# Minibinder variants against a Bacillus thuringiensis protein

The target is the uncharacterized 23.6 kDa protein from Bacillus thuringiensis.

Target sequence: MTNTIDFKHVEKNARIRDFENEKEKFKQDHNGINQEEVNQAMQVLSKATGGKEIFIGTKRSPQSKVKFAQFIQDNWDYALENAFFTDEEMLFLLRIQRFLQFKSNCIVNDIHSRNALPMSQKQIADRLKTDKSKISRIVNSLVQKGVIVKANGHKPEGVKARTYALFINPNIIYSGERDNVETTLKALFMNSKSLFKKFPIALF

Starting binder: MTKEEIQEEIKEYLRAIAEEQGADLDDRQLKFLAVFTYLLVKSGGGIDFDNPDFKLVAIVVDPNKELPQVLEVTVNQLKELRQFVLENE

Structure prediction before any mutation:
């Protein structure tokens, strides 16, 4: 092994003082994570999960608001330990999390729009810069695993063609209130519950 | 290096970042983040490498701790990890 990252060498006393100064500055510099967002993450403690969640998002500027998706730690421990997902499936899930509409868990074109539309698999492929055929194979695999449900899309006024809506199982990735999973979302995944019986946590 | 060996090195890199930032993350949490980070930096997708302000942010909530633990991974750290992954796969 010749390419070890040399980040474990810290001079003890000087680094302790510098570490405490950097820690305090780091807390002050969390511009994209305001106090309300941190408090909301702390208040998403669920009896079902024991309150152990990982929230992941990206920050593109110091002032940008970070959009977080919830990852249930115990369920992902199980998934990783048991190779439940292929690498391509995990990468897909991680990359589409920022497109999950709040509460519905639908993959949409613009999570900040009140008029957001479900994305087709071609639109997802374009956004992820990935072949549509690869996206279709991954989506079909995740449907068989109960992680995705395809539903007939809403047909907004003025739109001539239906678009299938893709929903993510909230037991895997959820954008919404943990103790208040909407009835419609629960109904979409009720037929998948047996596929998830070995997962330690069920939000519903 | 194997994928698992690479991910273990990324896990220790993230542990060092967490310690520097004052985040107390356990081995399971760091392992999850290492797998996530490995996949992202290997593919390069979802990371804006040309944006010096870009960060990957994780908040870990643990009821045994008073405060949520916050880990930020900068674009420069993601570049270093990507170089490491591409050189050793």
């Amino acid at each position: 092994m010749t390419n070890t990252i040399d980040f474990k060498h810290v001079e003890k006393n000087a680094r302790i003082r510098d570490f405490e100064n950097e820690k305090e500055k780091f807390k002050q510099d969390h511009n994209g994570i305001n106090q309300e967002e941190v408090n909301q993450a702390m208040q998403v403690l669920s009896k079902a999960t024991g309150g152990k969640e990982i929230f992941i998002g990206t920050k593109r500027s110091p002032q940008s608001k970070v959009k977080f998706a919830q990852f249930i730690q115990d369920n992902w421990d199980y998934a990783l330990e048991n190779a439940f997902f292929t690498d391509e499936e995990m990468l897909f899930l991680l990359r589409i999390q920022r497109f999950l509409q709040f509460k519905s868990n639908c993959i949409v074109n613009d999570i900040h729009s009140r008029n957001a539309l479900p994305m087709s698999q071609k639109q997802i492929a374009d956004r992820l810069k990935t072949d549509k055929s690869k996206i279709s194979r991954i989506v079909n695999s995740l449907v068989q695993k109960g992680v995705i449900v395809k539903a007939n899309g809403h047909k907004p006024e003025g739109v001539k063609a239906r678009t299938y809506a893709l929903f993510i199982n909230p037991n895997i990735i959820y954008s919404g209130e943990r103790d208040n999973v909407e009835t419609t979302l629960k109904a979409l995944f009720m037929n998948s519950k047996s596929l998830f019986k070995k997962f330690p946590i069920a939000l519903f | 290096m194997t994928k698992e060996e690479i991910q273990e090195e990324i896990k220790e890199y993230l542990r060092a970042i967490a310690e520097e930032q004052g985040a107390d993350l356990d081995d399971r949490q760091l392992k999850f983040l290492a797998v996530f980070t490995y996949l992202l930096v290997k593919s390069g997708g979802g990371i804006d490498f040309d944006n010096p302000d870009f960060k990957l942010v994780a908040i870990v909530v643990d009821p045994n701790k008073e405060l949520p633990q916050v880990l930020e991974v900068t674009v420069n750290q993601l570049k270093e990890l990507r170089q490491f992954v591409l050189e050793n796969e």

Every structure and outcome here is a computed prediction, not a laboratory measurement.

## Helix 2 and the paired strands

Step 1 makes the binder swaps F32→I/F36→I/V57→E. On helix 2, F32 sits among target I54, I56, F71, W76 and L80, and F36 against target I56 and L94. V57, on strand 1, pairs its backbone with target G57 and touches target F68. Judged against the starting design, our first incumbent, the variant's predicted hold is far looser. No reliable pose emerges. Shrinking the aromatics while charging a nonpolar strand position probably costs hydrophobic packing, though the effects cannot be separated.

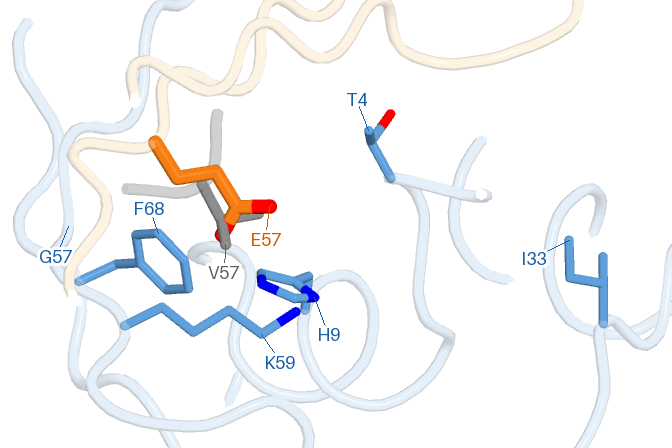
V57→E near target G57, K59 and F68, with the old side chain gray, the new one orange and target residues blue. Throughout, dashed lines are the polar contacts of just the one model drawn; a bond that most other predictions lack is treated as absent in the text.

Step 2 is G45→A, at a loop glycine that grazes target R95. The binder bearing it is predicted to engage less tightly than the incumbent. The new methyl rests on R95, but the pose shifts, and binder K55 and V57 lose their packing on target K59 and F68. In this background, the extra contact may come at the strand's expense.

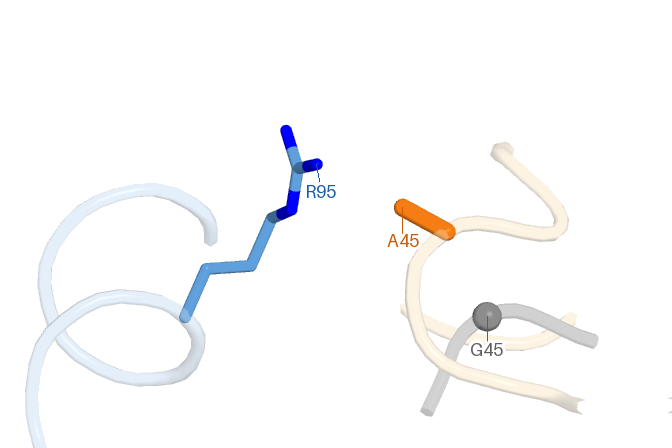
G45→A beside target R95.

Step 3 combines R28→K/K55→S/I59→T. Binder R28 forms a salt bridge with target D77, K55 pairs with target K59, and I59 pairs with target F55 while leaning on target F68. The prediction flags a large affinity loss. In a shifted pose the backbone bonds survive, but K28 lacks the salt bridge, and T59 trades F68 for target M42. A shorter cation and a more polar strand are both plausible causes.

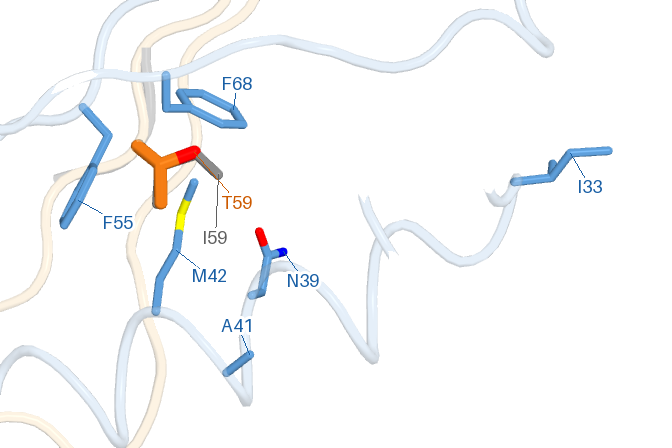
I59→T among target M42, F55 and F68.

Step 4 tries F36→P/D53→F/Q77→D. Binder F36 lies against target I56 and L94, D53 touches target P62, and Q77, on helix 3, has no steady partner. With these in place, predicted binding is weaker than the incumbent's. P36 and F53 keep the old neighbors, and D77 reaches target N13 and R17. However, the pose moves, and helix 2 loses a hydrogen bond to target Q73 and some packing. Proline, lacking a backbone NH, may distort that helix.

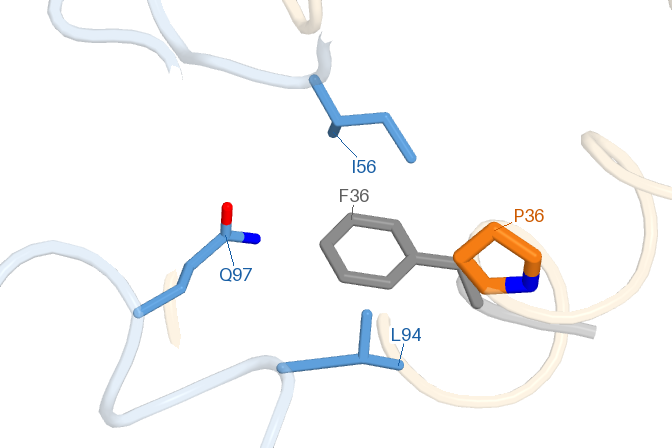
F36→P near target I56, L94 and Q97.

Step 5 is V61→L/P63→Q, where strand 1 runs into a loop. V61 pairs with target E53 and contacts target A41 and F55, while P63 rests on target G51 and K52. Against the incumbent, the modelled hold is neither firmer nor looser. L61 keeps the pairing and F55, exchanging A41 for target M42, and Q63 hydrogen-bonds to the backbone of target G50. This looks like an even trade around an intact strand.

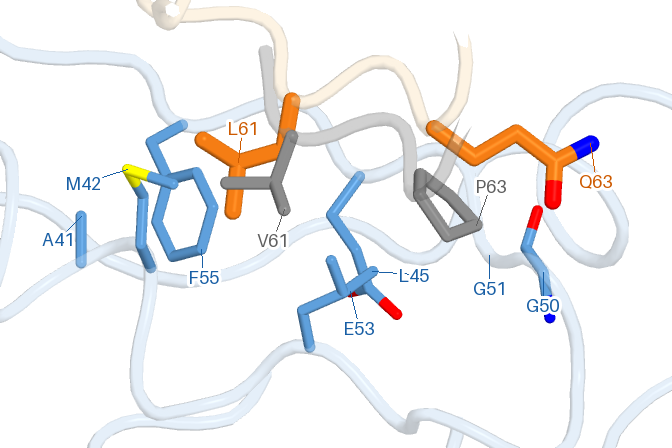
V61→L/P63→Q with target M42, G50, E53 and F55.

Step 6 pairs A16→E/F36→I. A16, on helix 1, makes no lasting contact, whereas F36 covers target I56 and L94. This binder is expected to engage about as tightly as the incumbent. E16 finds no partner, I36 retains only L94, and binder L39 joins it there as the pose adjusts. A smaller hydrophobe seems tolerable at 36, which suggests that step 1 suffered more from its other swaps or their combination.

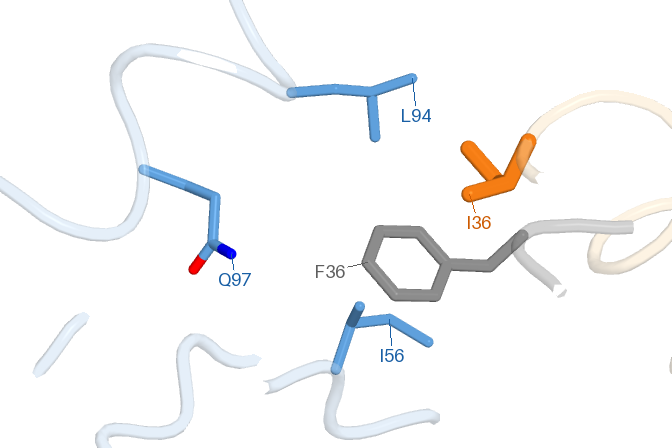
F36→I near target I56, L94 and Q97.

## The polar rim

Step 7 brings G22→D/Q29→E/N51→D. Binder G22 brushes target F19 and K23, Q29 hydrogen-bonds to target Q73, and N51 to the backbone of target R60. The computed flag is a large drop in affinity. The binder cannot be placed with confidence, so contacts offer no explanation. One possibility is that aspartate at 51 cannot donate the hydrogen bond that the amide could.

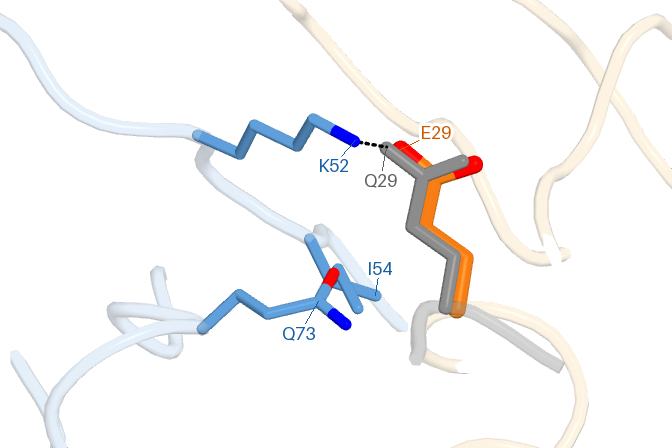
Q29→E near target K52, I54 and Q73.

Step 8 is E20→D/Q29→D/G45→A. Binder E20, on helix 1, skims target F19, Q29 bonds to target Q73, and G45 just reaches target R95. With these swaps, modelled binding is about the same as the incumbent's. The pose shifts, and D20 hydrogen-bonds to target N13 and A14. D29 keeps Q73 and adds a salt bridge to target K52, while A45 meets R95. The new polar contacts may offset the alanine's cost in step 2, and an acid at 29 is apparently acceptable in this company.

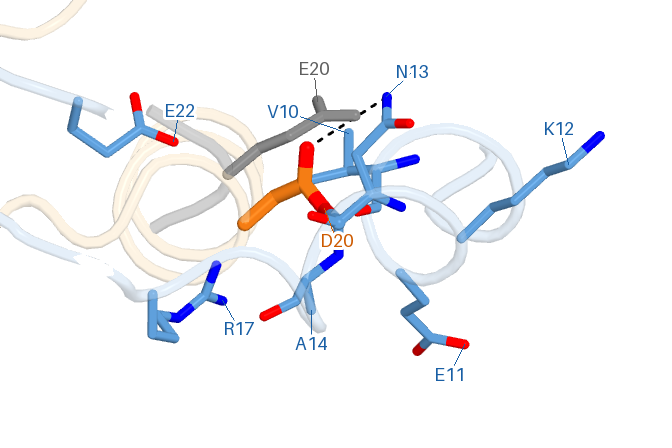
E20→D among target V10, N13, A14 and R17.

Step 9 makes K42→R/G46→D. K42, on helix 2, has no regular partner, and G46, in the following loop, lies at the fringe of target R60 and R95. Judged against the incumbent, the predicted hold is firmer, and both swaps carry forward. R42 forms a salt bridge with target D87, and D46 packs against R95 and pairs with its charge. Complementing these charges probably helps, although neither swap can be credited alone.

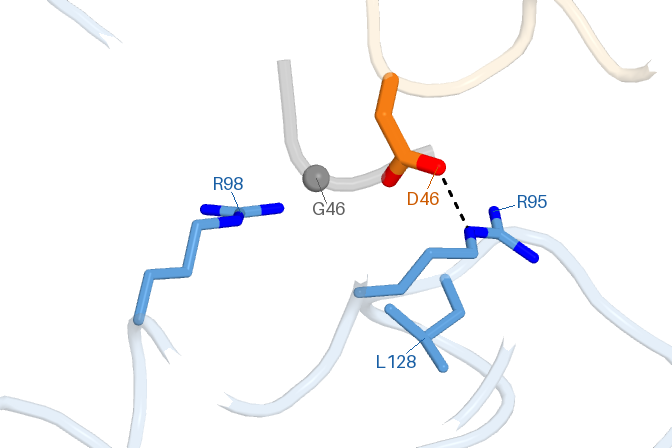
G46→D with target R95, R98 and L128.

## Strand 1 and the surrounding loops

Step 10 applies V57→N/P68→Y to the new incumbent. Binder V57 pairs with target G57 and contacts target F68, while the loop residue P68 sits on target F26. The resulting binder is predicted to engage far less tightly. It adopts a different pose, with N57 beside target D6 and F7, and Y68 on target R15 and I16. A polar strand residue, the loss of a loop-stiffening proline, or both may disfavor the original arrangement.

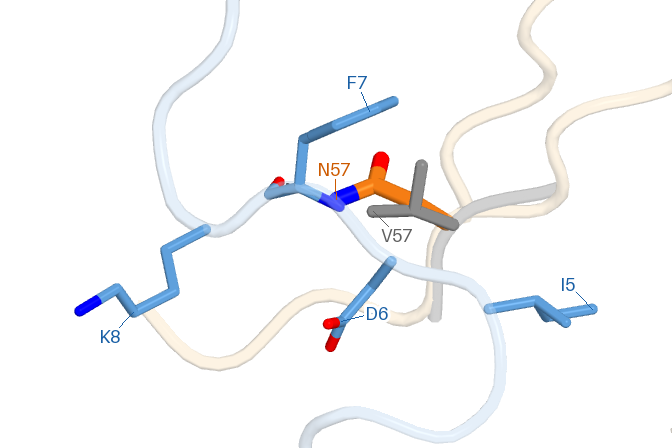
V57→N near target D6 and F7, with the old binder laid onto the new pose.

Step 11 is D46→G/V57→I. Binder D46 holds the salt bridge to target R95, and V57 sits at target G57 and F68. The flag here is a large predicted loss of affinity. G46 gives up the bridge, whereas I57 keeps its pairing and adds packing on target I33 and K59. The missing carboxylate is the likelier culprit, but isoleucine's extra contacts do not prove it harmless.

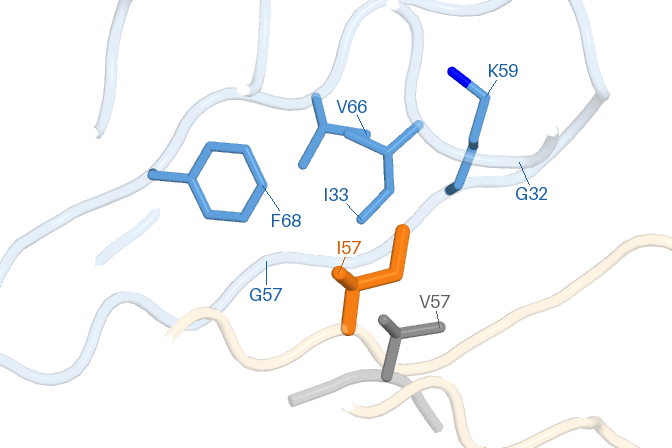
V57→I among target I33, G57, K59 and F68.

Step 12 tries K3→Y/D53→Q/L67→Y. Binder K3, on helix 1, pairs with the charge of target D87. In the loops, D53 touches target P62 and L67 grazes target Q35. With these in place, computed binding is far weaker than the incumbent's. Y3 hydrogen-bonds to D87, Q53 stays on P62, and Y67 lands on target F19 and K23. Losing the salt bridge may matter, but the contacts hardly explain so large a fall.

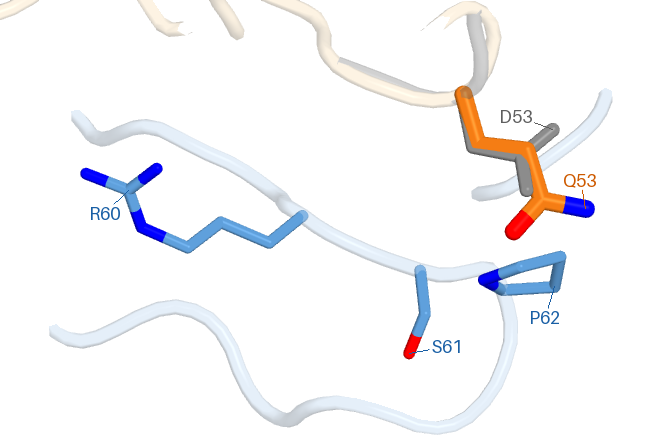
D53→Q beside target R60, S61 and P62, with the old binder superposed on the new pose.

Step 13 combines K31→R/G45→A/K55→S. Neither K31, on helix 2, nor G45 has a steady contact, and K55 pairs its backbone with target K59. The variant's predicted hold is firmer than the incumbent's, so all three swaps are kept. R31 bridges to target E81, A45 rests on target R95, and S55 preserves the pairing without putting a positive charge beside K59. Credit cannot be divided. Both A45 and S55 appeared in losing variants earlier, so their value may depend on context, such as the neighboring binder D46, or R31 may outweigh them.

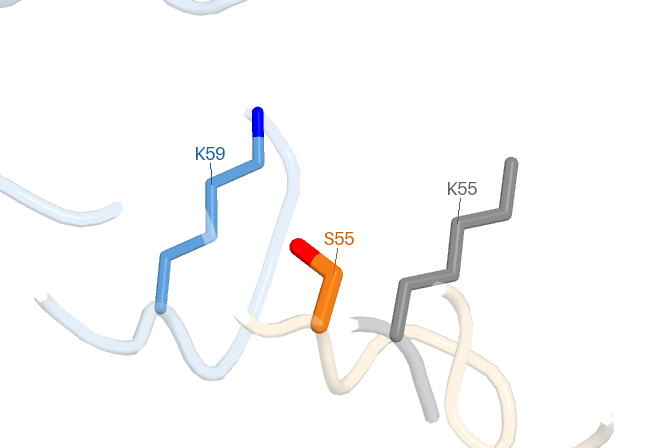
K55→S opposite target K59.

Step 14 is V60→W/L67→E. Binder V60, on strand 1, touches target I54, and L67 now lies against target E22. The binder bearing them is modelled to engage about as tightly as the incumbent. W60 stays on I54, while E67 approaches the like-charged target E11. Helix 2 gains packing on target I56 but loses its hydrogen bond to target Q73, so gains and losses may cancel.

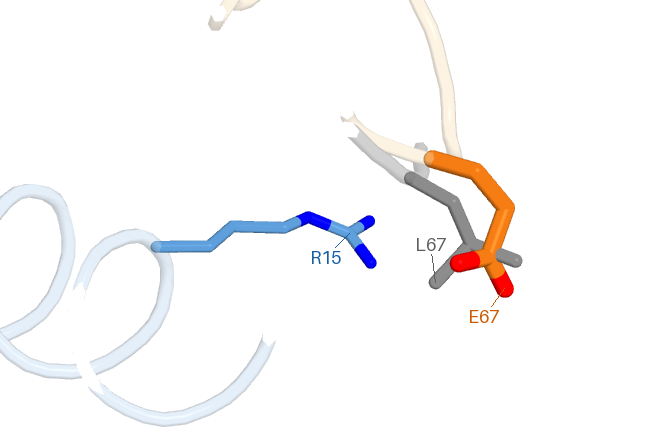
L67→E near target R15, with the old binder overlaid on the new pose.

Step 15 makes R31→K/D46→G/V57→F. Binder R31 bridges to target E81 and D46 to target R95 and R98, while V57 pairs with target G57 and contacts target K59 and F68. The prediction flags a slight affinity loss. Those salt bridges disappear, but F57 keeps the pairing and spreads over target G57, T58, K59 and F68. The ring may partly compensate, given the much larger fall in step 11, although the backgrounds differ.

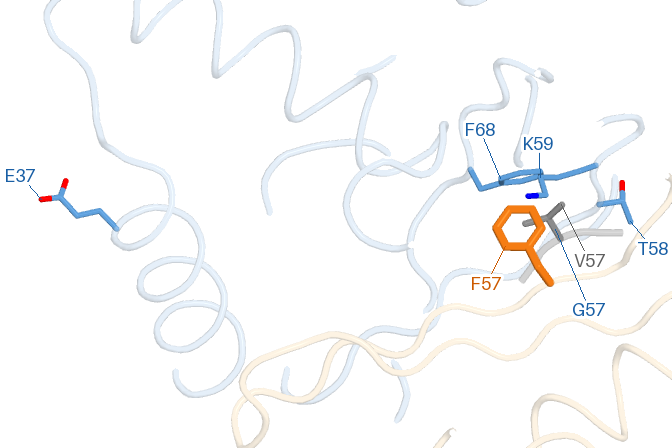
V57→F with target G57, T58, K59 and F68.

Step 16 is E66→P, at a loop position with no steady target contact. With it in place, predicted binding is slightly stronger than the incumbent's, and the swap is kept. P66 settles against target F19, while binder R31 leaves target E81 for the backbone of target L80. Proline probably suits the aromatic face better than glutamate does, and may also stiffen the loop.

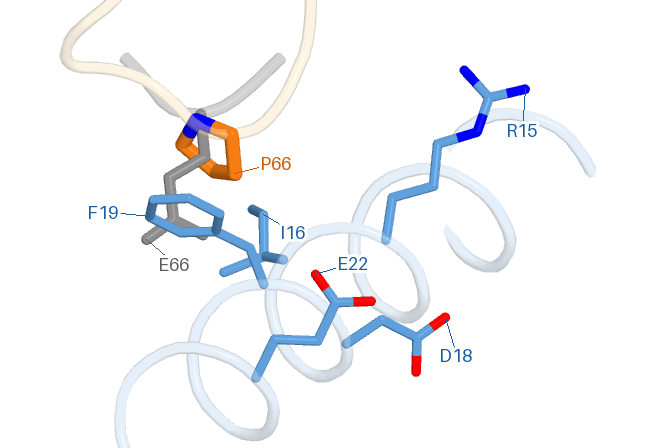
E66→P near target R15, F19 and E22.

## The interface as a whole

The best design carries K31→R/K42→R/G45→A/G46→D/K55→S/E66→P. It is predicted to bind far better than the start, with a confidently modelled interface.

Final binder: MTKEEIQEEIKEYLRAIAEEQGADLDDRQLRFLAVFTYLLVRSGADIDFDNPDFSLVAIVVDPNKPLPQVLEVTVNQLKELRQFVLENE

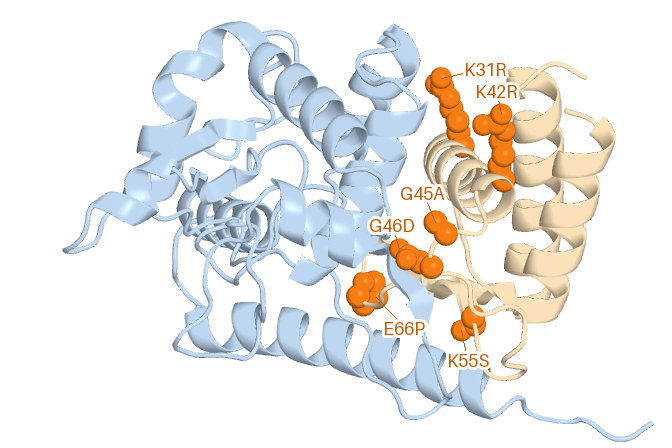
The final complex, with the target pale blue, the binder pale orange and side chains that differ from the start as orange spheres.

The predictions favor a binder that pairs a strand with the target's own and lays a hydrophobic helix alongside. Binder positions 55, 57, 59 and 61 make backbone bonds to target K59, G57, F55 and E53, respectively. Serine suffices at 55, while nonpolar side chains at 57, 59 and 61 cover target F68 and F55. Positions 60 and 61 appear to accept larger hydrophobes. On the helix, binder F32, V35, F36 and L39 cover target I54, W76, L80, M90 and L94, with isoleucine apparently tolerated at 36.

Around that core, the favored designs match charges: cations at binder 3 and 28 for target D77's neighborhood along the helices (3 with target D87, 28 with D77 itself), and an acid at 46 for target R95. Arginines at binder 31 and 42 accompany predicted gains, though neither retains its salt bridge in the final model. Proline at 66, against target F19, brings a small gain by itself.

The predictions argue against polar side chains at binder 57 and 59, proline within helix 2, and giving up the salt bridges at 3, 28 or 46. Each warning is an inference from combined swaps. New peripheral contacts are no guarantee either, since they often appear in poorer variants whose core has shifted.